The binder covers a largely acidic patch of helices, strands and loops on a UreE C-terminal domain-containing urease accessory protein from Verrucomicrobiota. It is a 113-residue nanobody (VHH). All structures here, and all judgements of whether an edit helps or harms binding, are computed rather than measured.

Target sequence: MHLITTHFHDIPESKTRIPLKIDRRKLAKRRFRATADDGTDFGFDLPHPLKHGTPFHQTDEAVYLIDQAPEPVLRIEIADAEQAALYGWMIGNMHFKAAFESNAILAEDDPAVRQMLERSDIPFEEATAVFQPPSNAAAHHHH

Starting nanobody: DVQLQASGGGSVQAGGSLRLSCVASQNVSKFTQMGWYRQVPGSQRERVALIWNERTYYAGSVEGRFTISRDNAKNSIYLQMNNLKPEDSAVYYCRAARRKFYWGQGTQVTVSS

The two are predicted to dock like this:
């Protein structure tokens, strides 16, 4: 079993890419164990969760990458900054996570979020995506 | 149940104009959003123009050339497309929304140079 305490950013083009498939909630843990697609076992002990697509280990022949599983989300189109701010606040005020695209907000697919959107006459689509909401790590730097 | 019927597509040379129409089975004033989207094969559908709560929004690539409008008496929305370019070639879809999205069938626009 390999112990992973750091990561890197460059993905060598000459090496075989081996995914490590993992769901978002497990990937969000600071410490966990997981198995890559080739059967290689890894232990992770990181100060911050890795993101989808991040390389974390390599050999002479291969590079290992986080392959986060897609999950159900609600996709909410936005047309301007005022809408983006309001909808993001509404979701966050309910203590749900949101991710941001240039023209849309992705929200957790939860009955409470659906009900809020319906009551507010905010249309949404069901979608499947690799859901990457911002972390709260930045909130620890209030000075 | 809401049905949308899009029409007005066709072939045109670069610099030409087309007007797309979309007729709703219900009064269009009941929708909070009405818009036009386009898609080329192998790409994601993109928003072209949108009416939302009496405001209009356009993709940067079409701003100044395309105009979205609504005619409540005819239960219709329109997309006037002027100064068309080959990169505007796509299948165009109308969409209406209040709590759910309702899509029209596509109408093909082909712009040749």
């Amino acid at each position: 079993m390999h112990l992973i305490t750091t990561h890197f950013h460059d993905i060598p083009e000459s090496k075989t890419r081996i995914p490590l498939k993992i769901d978002r909630r497990k990937l969000a843990k600071r410490r966990f164990r997981a198995t890559a697609d080739d059967g290689t076992d890894f232990g992770f002990d990181l100060p911050h969760p890795l993101k989808h697509g991040t390389p974390f280990h390599q050999t002479d022949e291969a590079v290992y990458l986080i392959d986060q599983a897609p999950e159900p989300v609600l996709r909410i189109e936005i047309a301007d900054a005022e809408q983006a701010a309001l909808y993001g606040w509404m979701i966050g005020n309910m203590h749900f996570k949101a991710a941001f695209e240039s023209n849309a907000i992705l929200a957790e697919d939860d009955p409470a979020v659906r009900q809020m959107l319906e009551r507010s006459d905010i249309p949404f689509e069901e979608a499947t995506a690799v859901f990457q909401p911002p972390s709260n790590a930045a909130a620890h730097h209030h000075h | 149940d809401v049905q949308l019927q899009a029409s007005g597509g066709g072939s045109v040379q670069a610099g030409g104009s087309l007007r797309l129409s979309c007729v709703a089975s219900q009064n269009v004033s009941k929708f909070t959003q009405m818009g036009w989207y386009r898609q080329v094969p192998g790409s994601q559908r993109e928003r072209v123009a949108l009416i939302w709560n009496e405001r209009t929004y356009y993709a940067g690539s079409v701003e100044g050339r395309f105009t979205i409008s609504r005619d409540n008496a005819k239960n219709s929305i329109y997309l006037q497309m002027n100064n068309l370019k080959p990169e505007d070639s796509a299948v165009y879809y109308c969409r209406a929304a209040r709590r759910k999205f309702y899509w029209g069938q596509g109408t093909q626009v082909t712009v040749s140079s």

Numbering runs sequentially along each chain and follows no antibody scheme. Edits are always in the binder, and residues cited in the ranges 75–87 and 114–126 are always the target's.

At the start, the binder's Tyr37, Arg47 and Arg95 converge on target Glu77. In CDR2, Trp52 lies across the neighbouring surface, while Arg55 and Tyr57 meet target Asp80. In CDR3, Arg98 and Arg99 pair with target Asp121, and Phe101 covers Pro123, Phe124 and Glu125.

Round 1 tries T32V/R95L/R98G, and predicted affinity is reduced. The edits remove the CDR3 arginines that bridge to target Glu77 and Asp121, along with the hydroxyl of Thr32 in CDR1. The variant cannot be placed reliably on the target, so blaming the lost charge pairs is only an inference. The starting design stays.

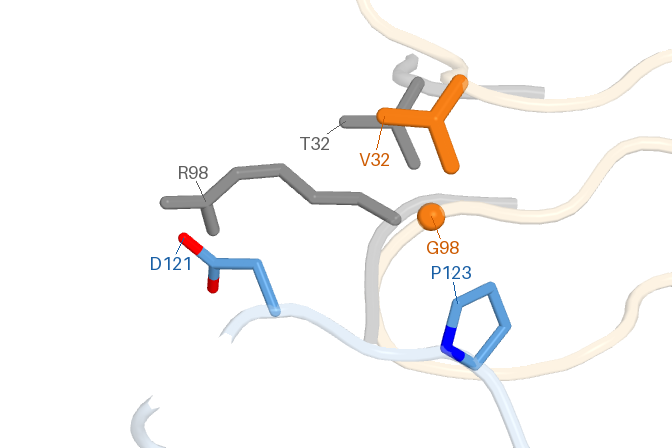
R98G and T32V near target Asp121 and Pro123, with old side chains in gray, new ones in orange and target residues in blue. Here and below, any dashes link polar atoms that lie close in one sampled model; the description keeps to bonds found in a majority of the models.

Round 2 tries L50Y/R95W/R99K, and the computed consequence for complex formation is a large loss. Tyrosine enlarges a CDR2 residue that grazes target Ala79, tryptophan cannot replace Arg95's salt bridge to Glu77, and lysine keeps Arg99's charge without its branched hydrogen-bonding group. No dependable bound structure shows which matters most, and the edits are dropped.

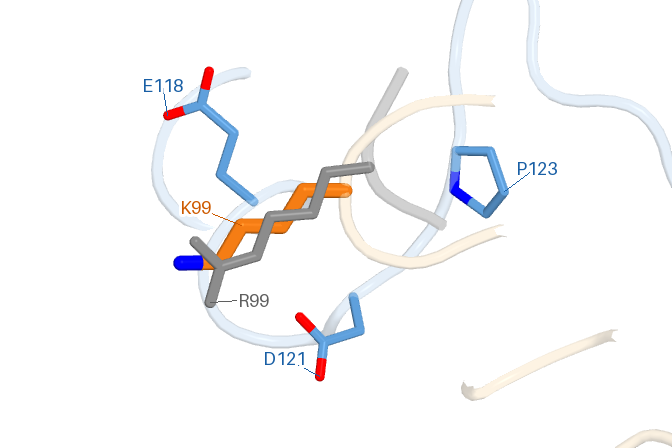
R99K beside target Glu118, Asp121 and Pro123.

In round 3, the predicted effect of M34L/K100R/F101Y on binding is positive. Lys100 in CDR3 has no lasting contact, whereas Arg100 bridges to target Glu118 and rests against Phe124, despite nearing the like-charged Arg114. Tyr101 keeps the old ring's contacts and adds hydrogen bonds to the backbone of Glu77 and Pro123. Nearby, binder Arg99 gains a backbone-to-backbone bond with Phe124. Position 34 stays off the interface, so the gain plausibly comes from CDR3. All three edits are carried forward.

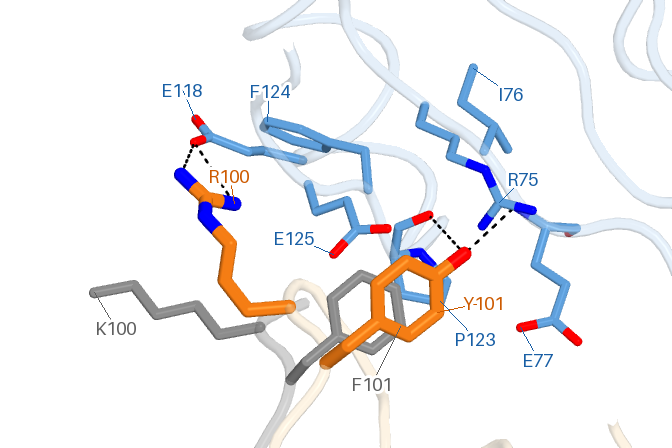
F101Y and K100R with target Glu77, Glu118, Pro123, Phe124 and Glu125.

In round 4, R98Y/R99Y/Y101N is expected to leave binding about the same. Both new tyrosines stay near target Asp121 but cannot form the arginines' salt bridges. Asn101 gives up most of the ring's packing and hydrogen-bonds to the Phe124 backbone, while binder Trp103 finds a hydrogen bond to Glu125. These may offset the losses. The round 3 design remains the best so far.

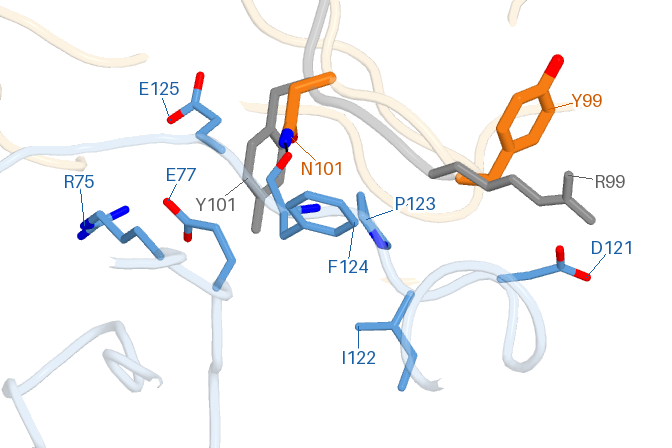
Y101N and R99Y with target Glu77, Asp121, Phe124 and Glu125.

Round 5 brings R55I/Y57N/R99S, which greatly destabilizes the modelled complex. Ile55 loses the salt bridges to target Asp80 and Glu82, and Asn57 trades the tyrosine's packing and Asp80 hydrogen bond for a bond to the Ala79 backbone. Ser99 only skims the stretch that Arg99 holds. Loosening CDR2 and CDR3 together probably explains the drop, and nothing is kept.

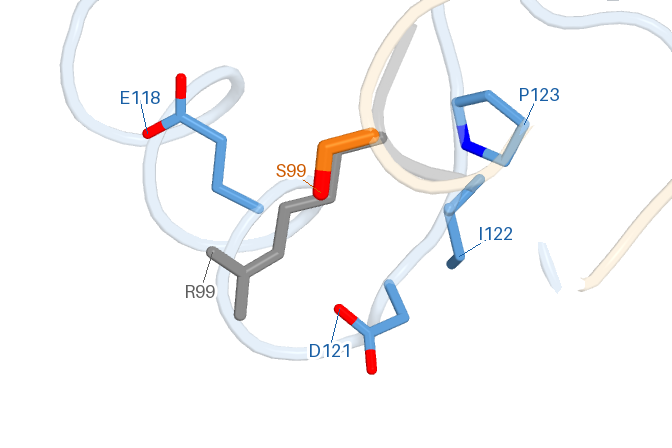
R99S with target Glu118, Asp121, Ile122 and Pro123.

Round 6 is T32G/Y57L/R98Y; relative to the best design so far, predicted binding is about unchanged. Leu57 keeps a nonpolar contact with target Ala79 but lets go of Asp80. Tyr98 forfeits the Asp121 salt bridge, and Gly32 loses only a faint touch there. These contacts seem dispensable in this setting, but the edits are not adopted.

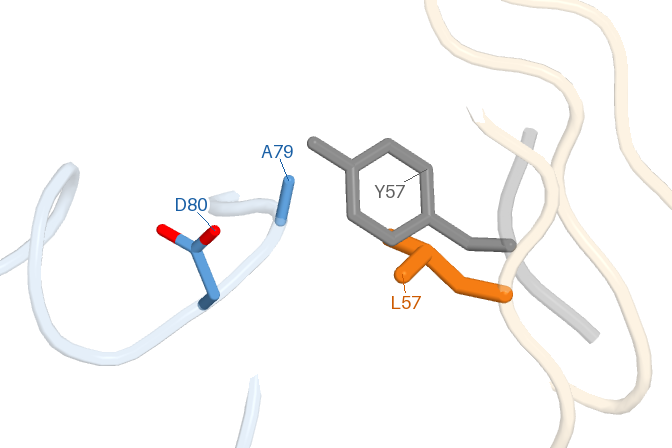
Y57L beside target Ala79 and Asp80.

Round 7 tries N53R/A97G/R99H, and predicted affinity improves. Unlike the asparagine, Arg53 in CDR2 reaches the backbone of target Ser120. His99 replaces the Asp121 salt bridge with a hydrogen bond, lies against Glu118 and retains the bonds to the Glu118 and Phe124 backbones. Gly97 gives up most contact with Pro123, while in CDR1 Gln33 settles against that proline and Thr32 bonds to the Asp121 backbone. Removing the methyl group may let CDR1 approach, though no edit is tested alone. This becomes the best design so far.

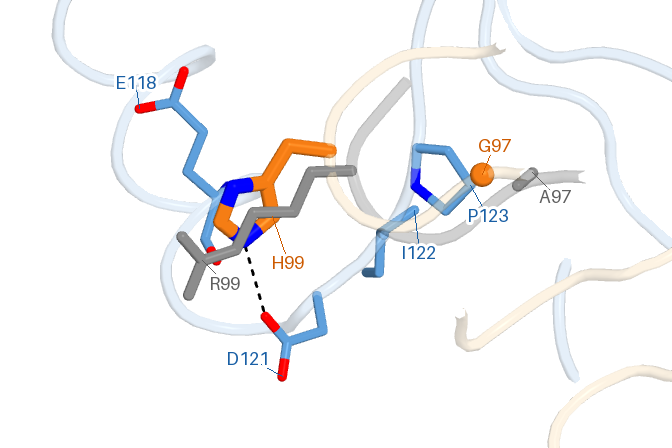
R99H and A97G with target Glu118, Asp121, Ile122 and Pro123.

In round 8, T32M/Y57R/R98Y gives a large predicted loss in complex formation. Met32 swaps the hydrogen bond to the target's Asp121 backbone for packing, Tyr98 loses its salt bridge, and binder Arg53 releases Ser120. Arg57 gains a salt bridge to Asp80, apparently too little to compensate. Since R98Y is tolerated in earlier rounds, the other edits or the changed setting may be responsible. The round 7 design stays.

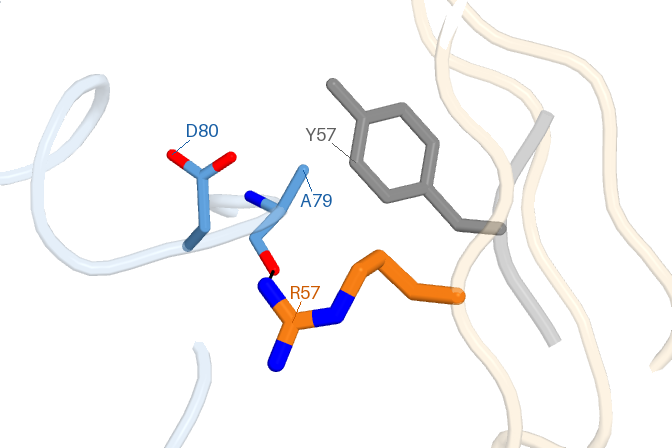
Y57R beside target Ala79 and Asp80.

In round 9, the computed effect of Q33M/W52S/Y101W on binding is positive. Met33 offers target Pro123 a less polar neighbour, which suits its hydrocarbon ring. Trp52, by now resting only against Gln83, gives way to a serine that hydrogen-bonds to it. The larger ring of Trp101 extends from Pro123 and Phe124 to Glu77. Elsewhere, binder Leu50 meets Ala79, and Arg95 adds a salt bridge to Glu125 while nearing Arg75. The edits share the credit and are all carried forward.

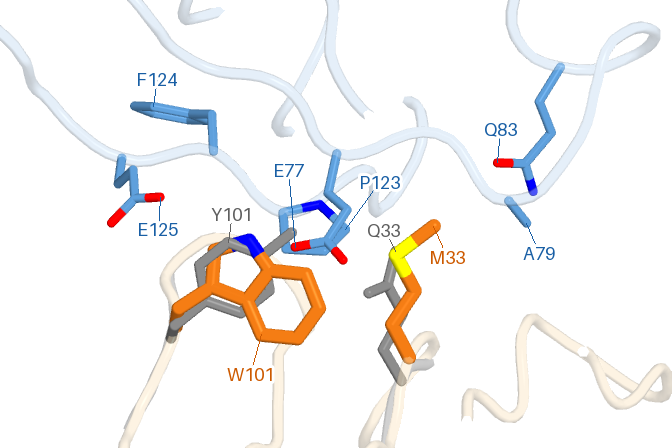
Y101W and Q33M with target Glu77, Ala79, Pro123 and Phe124.

In round 10, E54G/H99R/W101F is expected to make little difference to binding. Position 54 has no stable contact either way. Arg99 keeps the histidine's backbone bonds and restores the salt bridge to target Asp121. Phe101 still covers Pro123 and Phe124 but falls short of Glu77, which binder Met33 now touches along with Ile78, perhaps making up for it. The round 9 design remains the best so far.

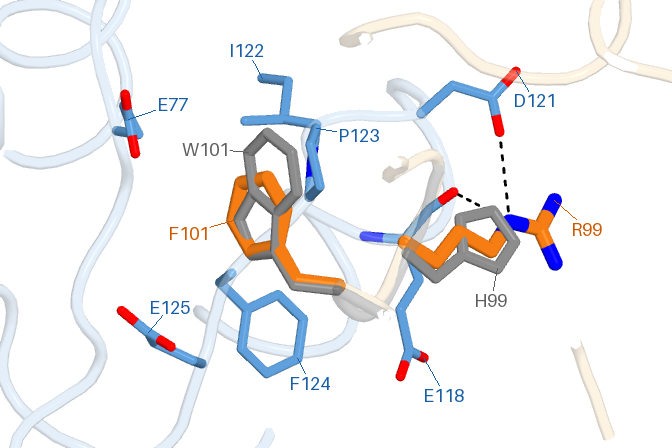
H99R and W101F with target Glu77, Glu118, Asp121, Pro123 and Phe124.

Round 11 brings M33W/R95K/R100F, which strongly destabilizes the predicted complex. The edited residues' contacts explain little: Trp33 keeps target Pro123 and adds Ala79, Lys95 still pairs with Glu77 and Glu125, and Phe100 stays on Phe124. However, binder Arg47 loses its Glu77 salt bridge and Leu50 leaves Ala79, possibly because the bulky tryptophan crowds them. The edits are discarded.

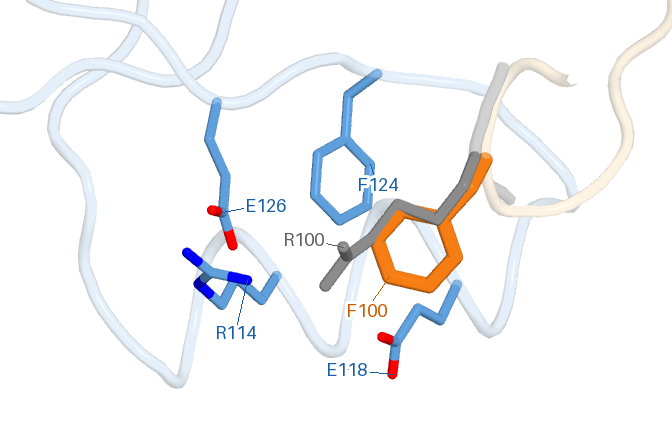
R100F with target Arg114, Glu118, Phe124 and Glu126.

Round 12 is R53Y/R98G/R100E; against the best design so far, computed binding deteriorates sharply. Tyr53 loses the bond to target Ser120, Gly98 loses the Asp121 salt bridge and a backbone bond with Ile122, and Glu100 hardly reaches Phe124. Binder His99 also loses its backbone bond there. Removing three positive charges and adding a negative one probably suits this acidic surface poorly. None is kept.

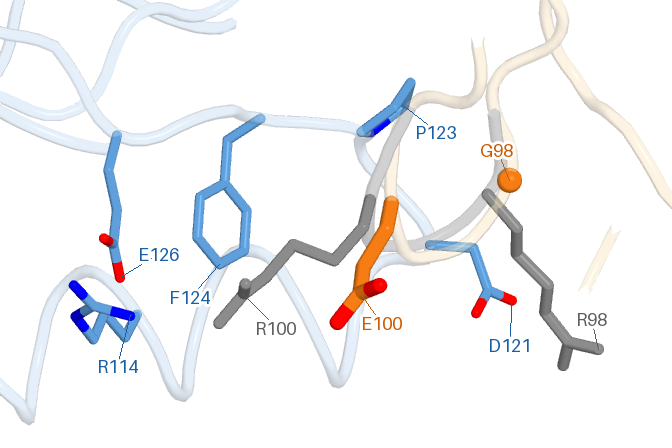
R98G and R100E with target Arg114, Asp121, Pro123 and Phe124.

Round 13 tries S52H/G97R/R100S, and predicted affinity is much reduced. His52 exchanges the hydrogen bond to target Gln83 for contact with Ala79, and Ser100 leaves Phe124. Arg97 reaches Pro123 and the Asp121 backbone, but the nanobody shifts, and Thr32 and Met33 lose those same partners. A long side chain at 97 may displace CDR1. The round 9 design stays.

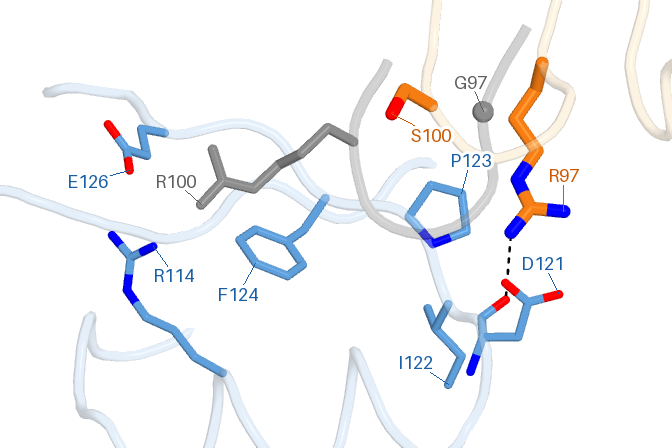
R100S and G97R with target Arg114, Asp121, Pro123 and Phe124.

In round 14, T32R/L50F/H99G means a loss for modelled complex formation. Gly99 has only a backbone bond to target Asp121 in place of the histidine's network with Glu118, Asp121 and Phe124. Arg32 bonds to the backbone of Ser120 instead of Asp121 and lies against Pro123, which binder Met33 vacates. Phe50 touches Ala79 as leucine does, so the other two edits are likelier causes. All are dropped.

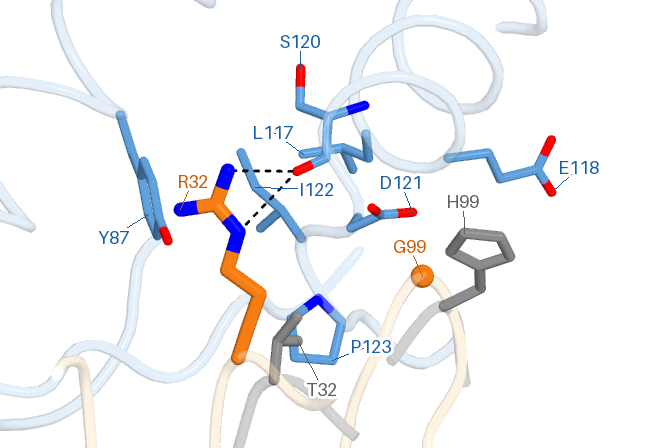
H99G and T32R with target Glu118, Ser120, Asp121 and Pro123.

In round 15, the predicted effect of G97Y/R100Y/W101D on binding is strongly negative. No trustworthy placement emerges, so any explanation rests on the earlier structure. There, Tyr97 would add bulk beside target Pro123, Tyr100 would remove a positive charge, and Asp101 would replace a broad ring with a carboxylate near Glu77 and Glu125. The edits are not kept.

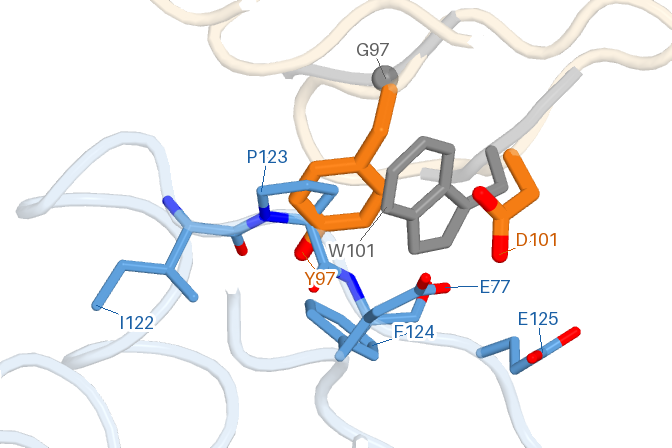
W101D and G97Y, laid onto the earlier design's pose, with target Glu77, Pro123, Phe124 and Glu125.

In round 16, S52G/R55A/W101H is expected to weaken binding greatly. It removes the hydroxyl that bonds to target Gln83 and the charge that pairs with Asp80 and Glu82, and puts a smaller, more polar ring at 101. These losses may add up, but the variant's position is too uncertain to read new contacts. The round 9 design stays.

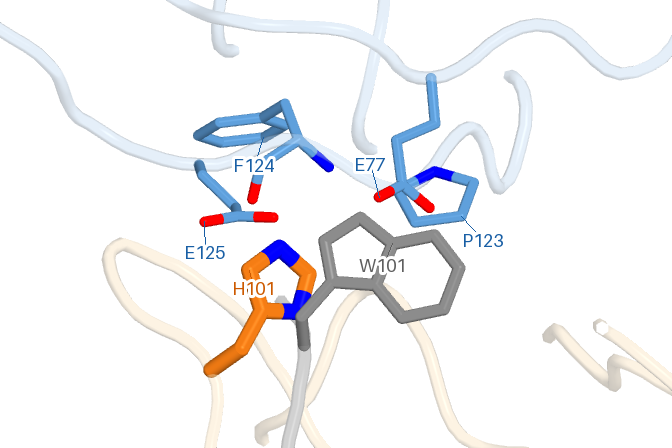
W101H with target Glu77, Pro123, Phe124 and Glu125.

Round 17 brings T32L/Y57R/R98K, which greatly destabilizes the computed complex. Leu32 touches target Ile122 and Pro123 but lacks the hydroxyl for bonding to the Asp121 backbone. Arg57 contacts Ala79 and loses Asp80, while Lys98 sits against Asp121 without the salt bridge or the Ile122 backbone bond. Positive charge near an acid seems insufficient without the geometry to pair them. The edits are dropped.

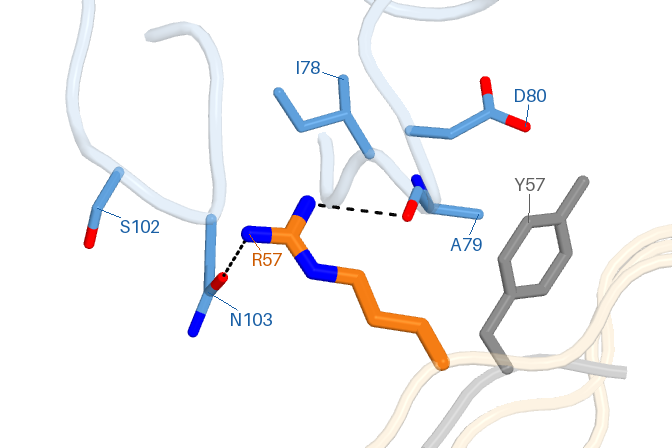
Y57R with target Ile78, Ala79, Asp80 and Asn103.

The best design overall is that of round 9, which is predicted to bind far better than the start and has a confidently modelled interface. It carries Q33M/M34L/W52S/N53R/A97G/R99H/K100R/F101W.

Final sequence: DVQLQASGGGSVQAGGSLRLSCVASQNVSKFTMLGWYRQVPGSQRERVALISRERTYYAGSVEGRFTISRDNAKNSIYLQMNNLKPEDSAVYYCRAGRHRWYWGQGTQVTVSS

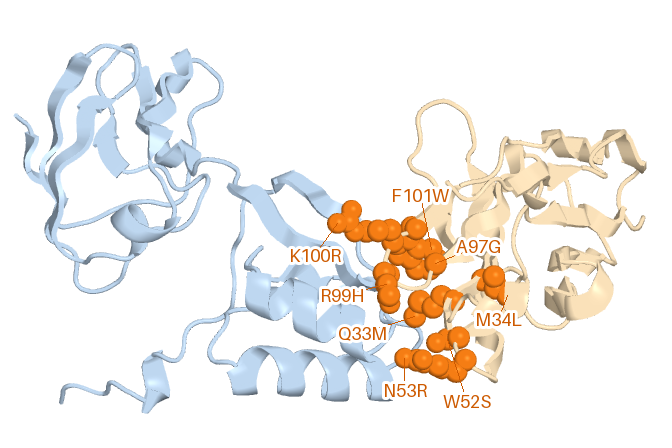
The whole final complex, with the target in pale blue, the binder in pale orange and side chains that differ from the start as orange spheres.

The predictions favor a binder that meets the target's acids with well-placed arginines and covers Pro123 and Phe124 with nonpolar surface. Because the edits come in groups, preferences at single positions are inferences. Around target Glu77, they favor keeping Tyr37, Arg47 and Arg95. Arg55 suits Asp80 and Glu82, and position 57 suits tyrosine, or leucine, against Ala79. A small hydrogen-bonding residue at 52 serves Gln83, and Arg53 reaches the Ser120 backbone.

Along the target's Glu118 to Phe124 stretch, the favored residues are Thr32, Met33, a small residue at 97, histidine or arginine at 99, Arg100, and tryptophan, tyrosine or phenylalanine at 101. Arg98 pairs well with Asp121, although tyrosine there is sometimes tolerated, as are Tyr99 and Asn101 in one combination.

The predictions disfavor combinations that replace Arg55, Arg95 or Arg100, enlarge positions 32, 50 or 97, shrink 99 to serine or glycine, or put arginine at 57, glycine at 98, or an acid at 100 or 101. Even swapping arginine for lysine appears only in designs predicted to bind far worse, which suggests that shape and hydrogen bonding matter here alongside charge.